# A nanobody against a thioredoxin family protein from Bacteroidota

An aspartate in a short loop, flanked by a methionine and a histidine on neighboring strands, is the most distinctive residue of the site studied here. It belongs to a thioredoxin family protein from Bacteroidota, whose sequence below may represent one domain.

Target: MTPETLSELKNNEPAVMLYFHNDVCGVCKVLWPKVEALMRERFPLIKVVRVDANESRELAGQIQMMSIPGLLLYMDGHEYYRGNGMVSMSQMEEQIARPYHLMFDQA

Starting nanobody: QVQLVESGGGLAKPGGSLRLSCVATGTIRRIIRMGWYRQAPGKDRELVAEIGVLGYTNYADSVKGRFTISRDDAKNAVYLQMSDLKSEDTAVYYCNIITYSRNPADRRLYDYWGQGTRVTVSS

Predicted structure:
Amino acid sequence: MTPETLSELKNNEPAVMLYFHNDVCGVCKVLWPKVEALMRERFPLIKVVRVDANESRELAGQIQMMSIPGLLLYMDGHEYYRGNGMVSMSQMEEQIARPYHLMFDQA
Amino acid sequence: QVQLVESGGGLAKPGGSLRLSCVATGTIRRIIRMGWYRQAPGKDRELVAEIGVLGYTNYADSVKGRFTISRDDAKNAVYLQMSDLKSEDTAVYYCNIITYSRNPADRRLYDYWGQGTRVTVSS
């Protein structure tokens, strides 16, 4: 993923989450099923994109993604959530729920 | 069908103020962004200001501190308060909205434009 590809994604999707990983990250392998399940069950309108950190070094530098696993949520083109390492699913859910409902619920 | 009705343009003197309004009517999905663009003679259309459903705003550098965008979701309306007007602000101003389909299997942005309202700033 390049900075240009991220820019296009942010412009074309109201909400997108990036999941930074690589093929040797054991924590990434453990965390991904939990993230996937939470996003699918609770936040289905957020597009989730897996990003290979080894192939995305320019992007990682520009957005200051310092370690993996890394999670980065853009809503309405702006960063709303960031997490690194073994993040708490309940804390992530709490932080995402309010902006999610504000964006996607009918008034 | 979505229709955008713009109002509030006209003639102003340098240093003056105008307030542009745009109201969206028709079959309207969730409006995720609303904004104003402008086009001066011989120039490309440029972003002036935009406001997202979460309240985030973005302004062109040339209008920061002088223009303020706001939205009223109950009325499906967007406003541009223009203050300290300059001759360089002379242009046709276009209302823009972006709506989003909530269907996860058919996530799609829909882009709508007004016909424009002319703003002229001259002595």
């Amino acid at each position: 993923m390049t900075p240009e590809t991220l820019s296009e994604l942010k412009n074309n999707e109201p909400a997108v989450m990036l999941y930074f990983h690589n093929d040797v990250c054991g924590v990434c392998k453990v965390l991904w099923p939990k993230v996937e399940a939470l996003m699918r069950e609770r936040f289905p309108l957020i597009k989730v994109v897996r990003v290979d950190a080894n192939e995305s070094r320019e992007l990682a530098g520009q957005i200051q993604m310092m370690s993996i696993p890394g999670l980065l949520l853009y809503m309405d083109g702006h960063e709303y959530y960031r997490g690194n390492g073994m993040v708490s699913m309940s804390q992530m859910e709490e932080q995402i729920a309010r902006p999610y409902h504000l964006m996607f619920d009918q008034a | 069908q979505v229709q955008l009705v713009e109002s509030g343009g006209g003639l102003a003197k340098p240093g003056g103020s105008l307030r542009l309004s745009c109201v969206a009517t028709g079959t309207i999905r969730r409006i995720i962004r609303m904004g104003w663009y402008r086009q001066a003679p011989g120039k490309d259309r440029e972003l002036v200001a935009e406001i997202g459903v979460l309240g985030y705003t973005n302004y062109a550098d040339s209008v920061k501190g002088r223009f303020t965008i706001s939205r009223d979701d109950a009325k499906n309306a967007v406003y541009l308060q223009m203050s300290d007007l300059k001759s360089e602000d002379t242009a046709v101003y276009y209302c823009n909205i972006i709506t989003y389909s909530r269907n996860p299997a058919d996530r799609r942005l829909y882009d709508y434009w007004g016909q424009g309202t002319r703003v002229t700033v001259s002595s």

Residues were numbered sequentially along each chain, without an antibody numbering scheme. Binding was never measured, and every structure and outcome described here was predicted by computer. Each step made one or more swaps in the reference, the best design up to that point, and was judged against it. Swapped residues always belonged to the nanobody.

## Tyrosine in place of Leu54, methionine in place of Arg102

Leu54, in CDR2, lay against the target's Met75, Asp76, Tyr80, Leu102 and Met103. Arg102, in CDR3, rested on target Phe104 and hydrogen-bonded to its backbone. The calculation disfavored this pair of swaps. No reliable pose emerged; tyrosine may have been too bulky for the leucine's niche, but the two effects could not be separated.

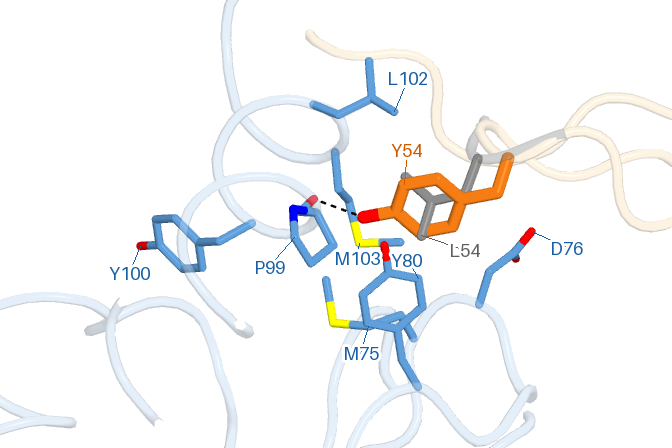
Tyrosine in place of Leu54 near target Met75, Tyr80 and Met103, with the old side chain gray, the new one orange and target residues blue. In every panel, a dashed line is a polar contact in that particular model; some don't hold up in repeat predictions, and the text doesn't count them.

## Valine in place of Tyr56, asparagine in place of Arg107

Tyr56 of CDR2 leaned on the target's His78 and Tyr80, while Arg107 of CDR3 reached the backbone of target Pro44 and lay along Leu45. The variant was expected to be a weaker binder. Its placement was uncertain, perhaps because both replacements were too short to preserve those contacts.

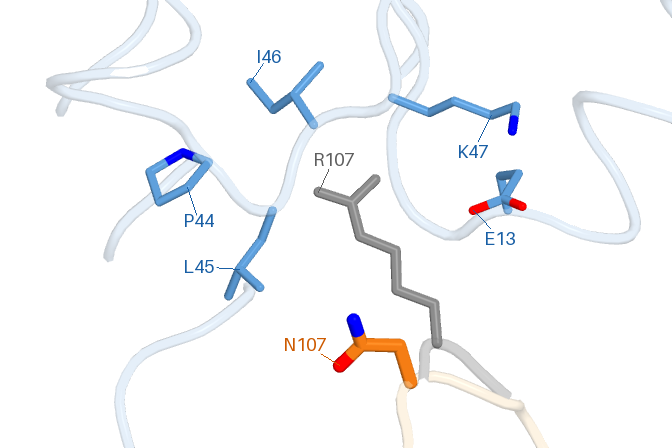
Asparagine in place of Arg107, overlaid on the earlier pose near target Pro44 and Leu45.

## Isoleucine in place of Val53, serine in place of Leu54, phenylalanine in place of Tyr56

These swaps all fell in CDR2, where Val53 touched target Met103, Leu54 occupied the adjoining niche and Tyr56 met target His78 and Tyr80. Together they were disfavored by the calculation, and the complex could not be modelled with confidence. Serine's loss of nonpolar surface was one plausible cause.

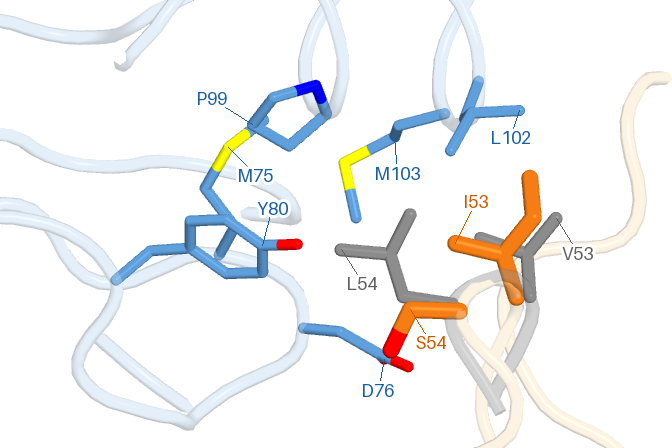
Serine in place of Leu54 and isoleucine in place of Val53, overlaid on the earlier pose near target Met75 and Met103.

## Aspartate in place of Leu54

This step changed only the leucine that sat among the target's methionines, Tyr80 and Leu102. A weaker binder was predicted, with no dependable pose. A carboxylate probably suited neither these largely nonpolar surroundings nor the like charge of target Asp76.

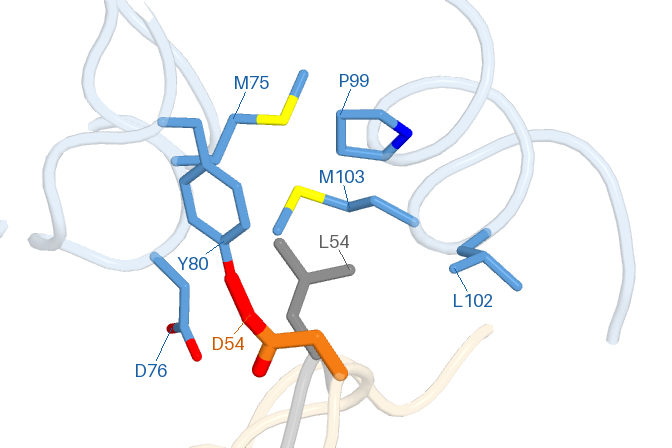
Aspartate in place of Leu54, near target Met75, Asp76 and Met103.

## Histidine in place of Val53

Val53 made a small nonpolar contact with target Met103. The calculation disfavored histidine here and settled on no clear arrangement. The larger ring may have lacked room so close to the target.

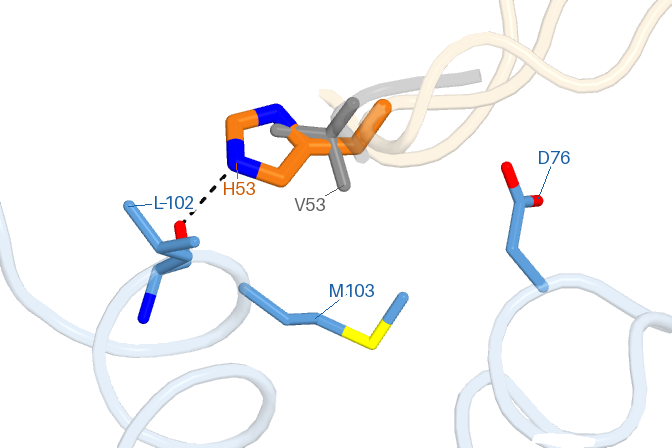
Histidine in place of Val53, near target Asp76, Leu102 and Met103.

## Arginine in place of Tyr100

The nanobody's Tyr100, in CDR3, lay against target Pro14 and Phe104. With arginine, the design was expected to bind more weakly, and its pose became unreliable. Proline and phenylalanine both pair well with aromatic rings, for which a flexible, charged chain was probably a poor substitute.

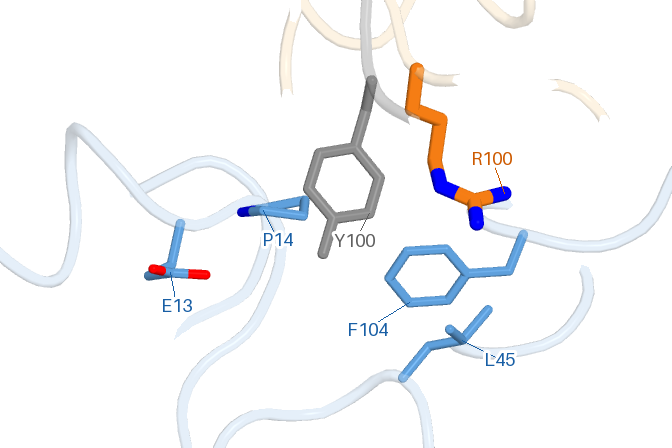
Arginine in place of Tyr100, near target Pro14 and Phe104.

## Histidine in place of Gly52, serine in place of Tyr56, threonine in place of Leu109

Gly52 of CDR2 only grazed target Asp76, Tyr56 covered target His78 and Tyr80, and Leu109 of CDR3 touched target Asn12. This combination was disfavored by the calculation. No convincing complex formed in the model, possibly because two large side chains had given way to small polar ones.

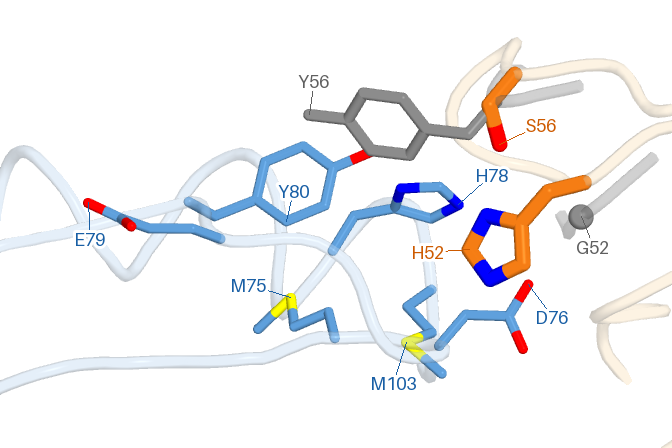
Serine in place of Tyr56 and histidine in place of Gly52, near target Asp76, His78 and Tyr80.

## Leucine in place of Gly52, isoleucine in place of Leu54 and of Leu109

Gly52 offered target Asp76 almost nothing, whereas Leu54 filled the niche by target Met75 and Leu109 met target Asn12. The result was expected to be a weaker binder. Without a trustworthy pose the cause remained open, although isoleucine branches nearer the backbone than leucine and may have fitted differently.

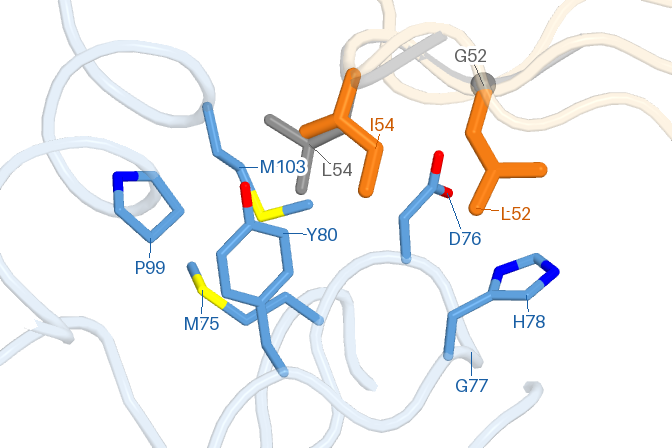
Isoleucine in place of Leu54 and leucine in place of Gly52, overlaid on the earlier pose near target Met75 and Asp76.

## Leucine in place of Arg107

Arg107 combined a hydrogen bond to the backbone of target Pro44 with packing against Leu45. The calculation disfavored this single swap and left the nanobody's position uncertain. Leucine retained nonpolar character, so the loss suggested that arginine's reach or polar tip mattered.

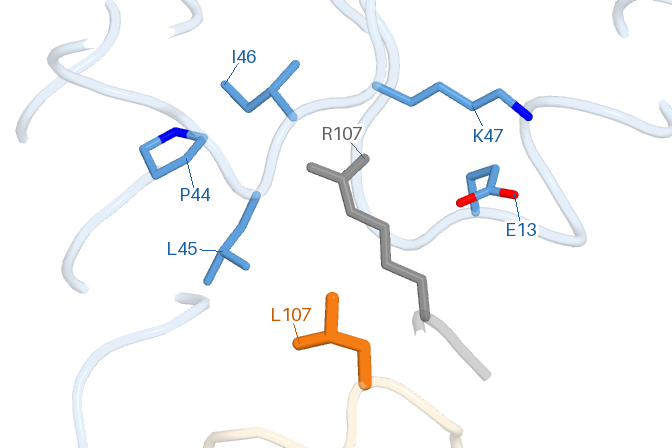
Leucine in place of Arg107, near target Pro44 and Leu45.

## Tyrosine in place of Arg30

Arg30, in CDR1, hydrogen-bonded to the backbone of target Leu102 and Met103. The tyrosine variant was expected to be a stronger binder and became the reference.

Tyr30 gave up those bonds and settled against target Phe104. Elsewhere, the backbone of Ile31 bonded to target Gln106, and Leu54 reached target Pro99. Nonpolar packing at this helix end apparently served better than the arginine's bonds.

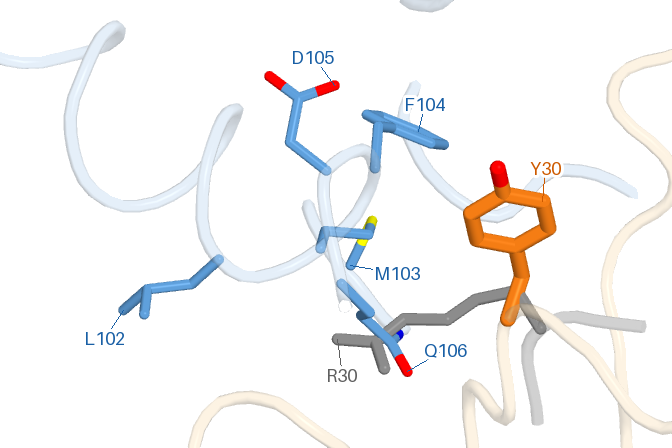
Tyrosine in place of Arg30, near target Leu102, Met103 and Phe104.

## Valine in place of Tyr30, phenylalanine in place of Gly52, tryptophan in place of Tyr56

Tyr30 rested on target Phe104, Gly52 skimmed target Asp76, and Tyr56 lay against target His78 and Tyr80. The calculation favored the three swaps, and all were carried forward.

Val30 kept the Phe104 contact. Phe52 and Trp56 both pressed against Asp76, with the tryptophan also touching His78 and hydrogen-bonding to Tyr80. The backbone of Leu54 gained a bond to Asp76, and the nanobody's Tyr100 gained one to target Glu13. Arg33 lost its salt bridge to Asp76, Leu54 left target Pro99, and Arg102 left target Leu45. Enclosing the aspartate with rings and backbone bonds may have outweighed the salt bridge, though no swap could be credited alone.

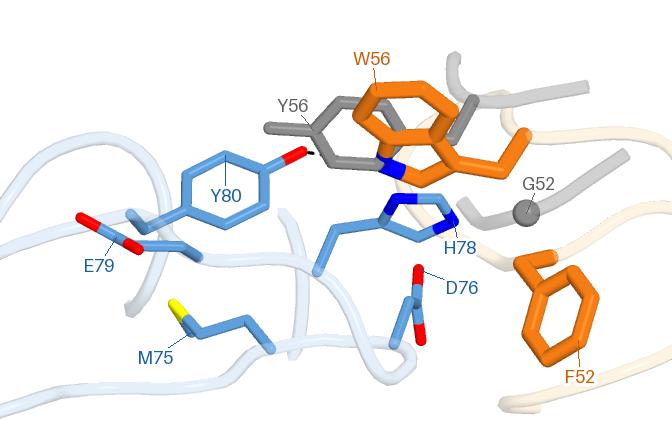
Tryptophan in place of Tyr56 and phenylalanine in place of Gly52, near target Asp76, His78 and Tyr80.

## Glutamine in place of Ile32, valine in place of Ser101

Ile32 of CDR1 sat against target Pro14, and Ser101 of CDR3 brushed target Leu45. This variant was expected to be a weaker binder.

Gln32 kept the proline contact and added a hydrogen bond to target Asp76, while Val101 made no lasting contact. Arg102 returned to Leu45, but Tyr100 lost its bond to target Glu13. These exchanges did not clearly explain the decline.

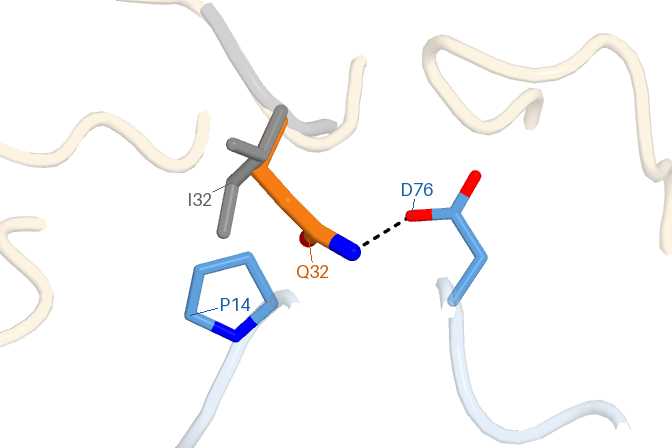
Glutamine in place of Ile32, near target Pro14 and Asp76.

## Tyrosine in place of Val30 and of Val53, glutamine in place of Leu109

Val30 touched target Phe104 and Leu109 target Asn12. Val53 met target Met103 and now also bonded to Asp76 through its backbone. The calculation strongly disfavored this variant and produced no credible pose. Tyrosine had already been accommodated at position 30, and histidine had fared poorly at 53, so crowding at 53 was the likeliest suspect.

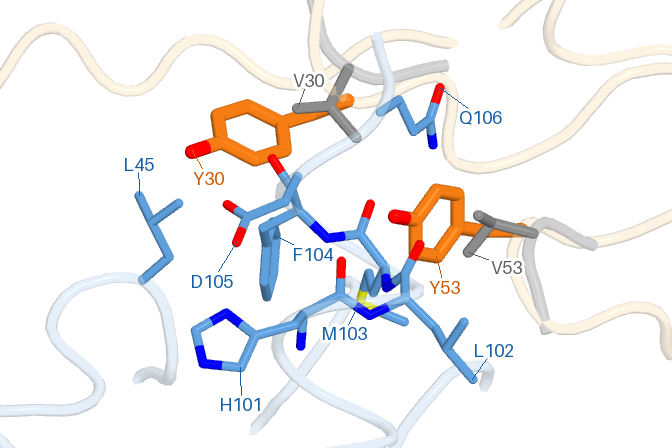
Tyrosine in place of Val53 and Val30, overlaid on the earlier pose near target Met103 and Phe104.

## Alanine in place of Val53

Val53 lay between its backbone partner, target Asp76, and target Met103. With alanine alone, a stronger binder was expected, and this design became the reference.

Both interactions survived, so no new contact accounted for the gain. Because every larger residue tried here had appeared in a disfavored variant, a methyl group may simply have let CDR2 sit more comfortably.

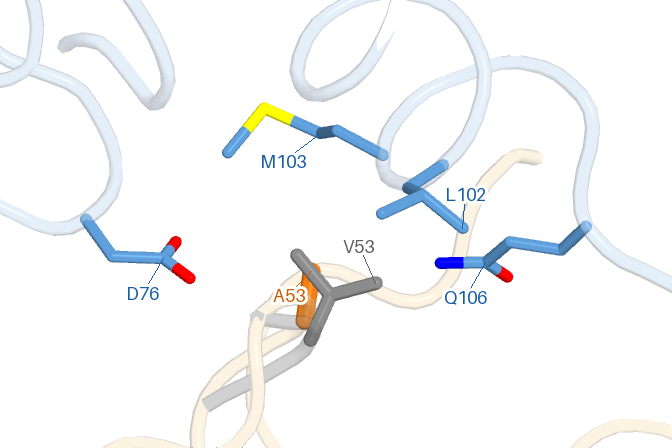
Alanine in place of Val53, near target Asp76 and Met103.

## Tyrosine in place of Ile31, glutamine in place of Arg107

Ile31 of CDR1 bonded to target Gln106 through its backbone, and Arg107 bonded to the backbone of target Pro44 and Leu45. The pair was disfavored by the calculation.

Tyr31 preserved its backbone bond, but Gln107 scarcely reached Leu45, and Trp56 slipped off target Asp76. The arginine's lost bonds were the probable cost, consistent with the earlier leucine swap.

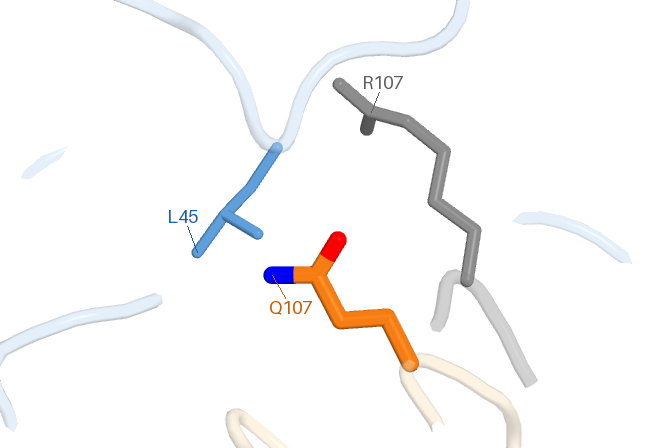
Glutamine in place of Arg107 near target Leu45, with the old binder laid onto the new pose.

## Histidine in place of Ile31, valine in place of Ile32 and of Asn103

Ile31 held its backbone bond to target Gln106, Ile32 touched target Pro14, and Asn103 of CDR3 grazed target Leu45. Predicted binding was essentially unchanged, and the reference was retained.

His31 and Val32 reproduced the old contacts, Val103 made no consistent one, and Arg102 picked up Leu45. A bond made by the backbone presumably depended little on the side chain at 31.

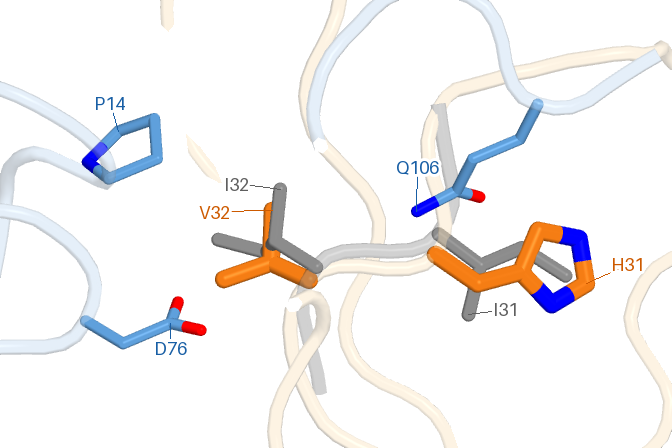
Valine in place of Ile32 and histidine in place of Ile31, near target Pro14 and Gln106.

## Tryptophan in place of Ile32, threonine in place of Arg102

Ile32 touched only target Pro14, while Arg102 bonded to the backbone of target Phe104. The calculation favored this design, which became the reference.

Trp32 spread across the target's Asn11, Asn12, Glu13 and Pro14 and hydrogen-bonded to Asp76. Thr102 exchanged the arginine's bond for packing on target Leu45, and Leu109 gained Pro14. Glutamine at 32 had also bonded to Asp76 in a disfavored variant, so the indole's broad coverage seemed the better explanation, although threonine may have contributed.

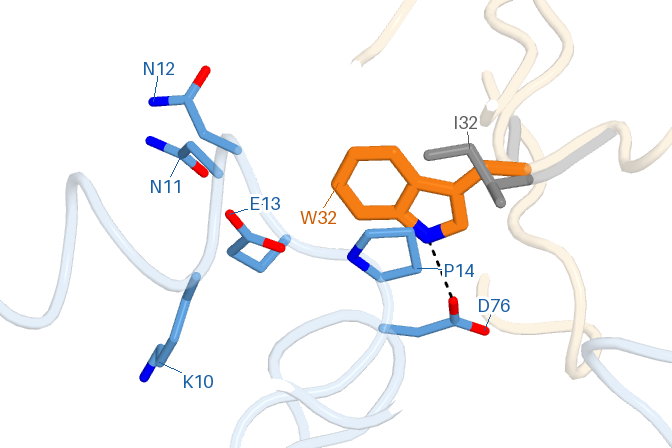
Tryptophan in place of Ile32, near target Asn11, Asn12, Glu13, Pro14 and Asp76.

## Arginine in place of Ile31, phenylalanine in place of Leu109

Ile31 still bonded to target Gln106 through its backbone, and Leu109 lay against target Asn12 and Pro14. These swaps were expected to yield a weaker binder.

Arg31 added a side-chain bond to Gln106 and Phe109 kept the leucine's partners, but Trp32 lost target Asn11. The larger ring may have nudged the tryptophan aside.

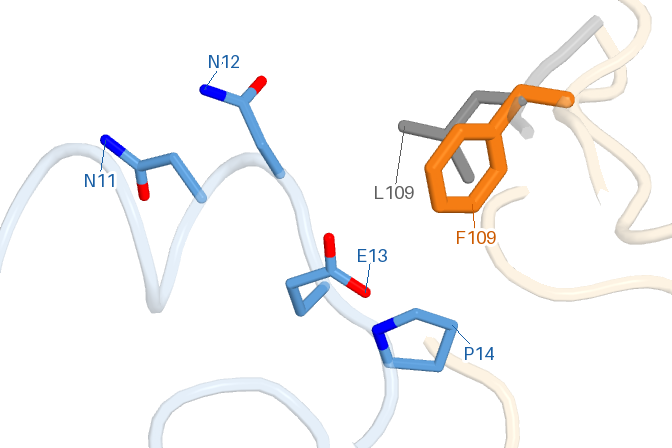
Phenylalanine in place of Leu109, near target Asn11, Asn12 and Pro14.

## The resulting design and what the target wanted

The best design overall carried Val30, Trp32, Phe52, Ala53, Trp56 and Thr102. It was expected to be a far stronger binder than the starting nanobody, and its interface was modelled with confidence.

Final nanobody: QVQLVESGGGLAKPGGSLRLSCVATGTIRVIWRMGWYRQAPGKDRELVAEIFALGWTNYADSVKGRFTISRDDAKNAVYLQMSDLKSEDTAVYYCNIITYSTNPADRRLYDYWGQGTRVTVSS

In this complex Arg33 bonded to the backbone of target Asn11, and the framework's Asp73 touched target Gln106.

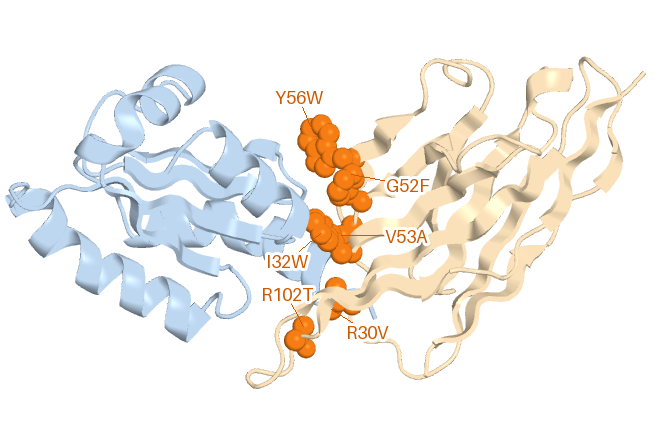
The whole final complex, with the target pale blue, the binder pale orange and side chains that differ from the start as orange spheres.

The predictions favored a binder that surrounded target Asp76 with aromatic rings at 32, 52 and 56 and with backbone hydrogen bonds from 53 and 54, although those rings were tested only alongside other swaps. They favored a small side chain at 53 against target Met103, and leucine at 54 among target Met75, Tyr80 and Leu102. Target Phe104 suited uncharged packing from position 30 and the ring of the nanobody's Tyr100, while the stretch from Asn11 to Pro14 suited tryptophan at 32 with leucine at 109. Arginine at 107 remained the preferred partner for the backbone of target Pro44.

The calculations argued against bulk at 53, a negative charge at 54, arginine in place of Tyr100 and shorter side chains at 107. An added hydrogen bond was not enough by itself to make a variant favored.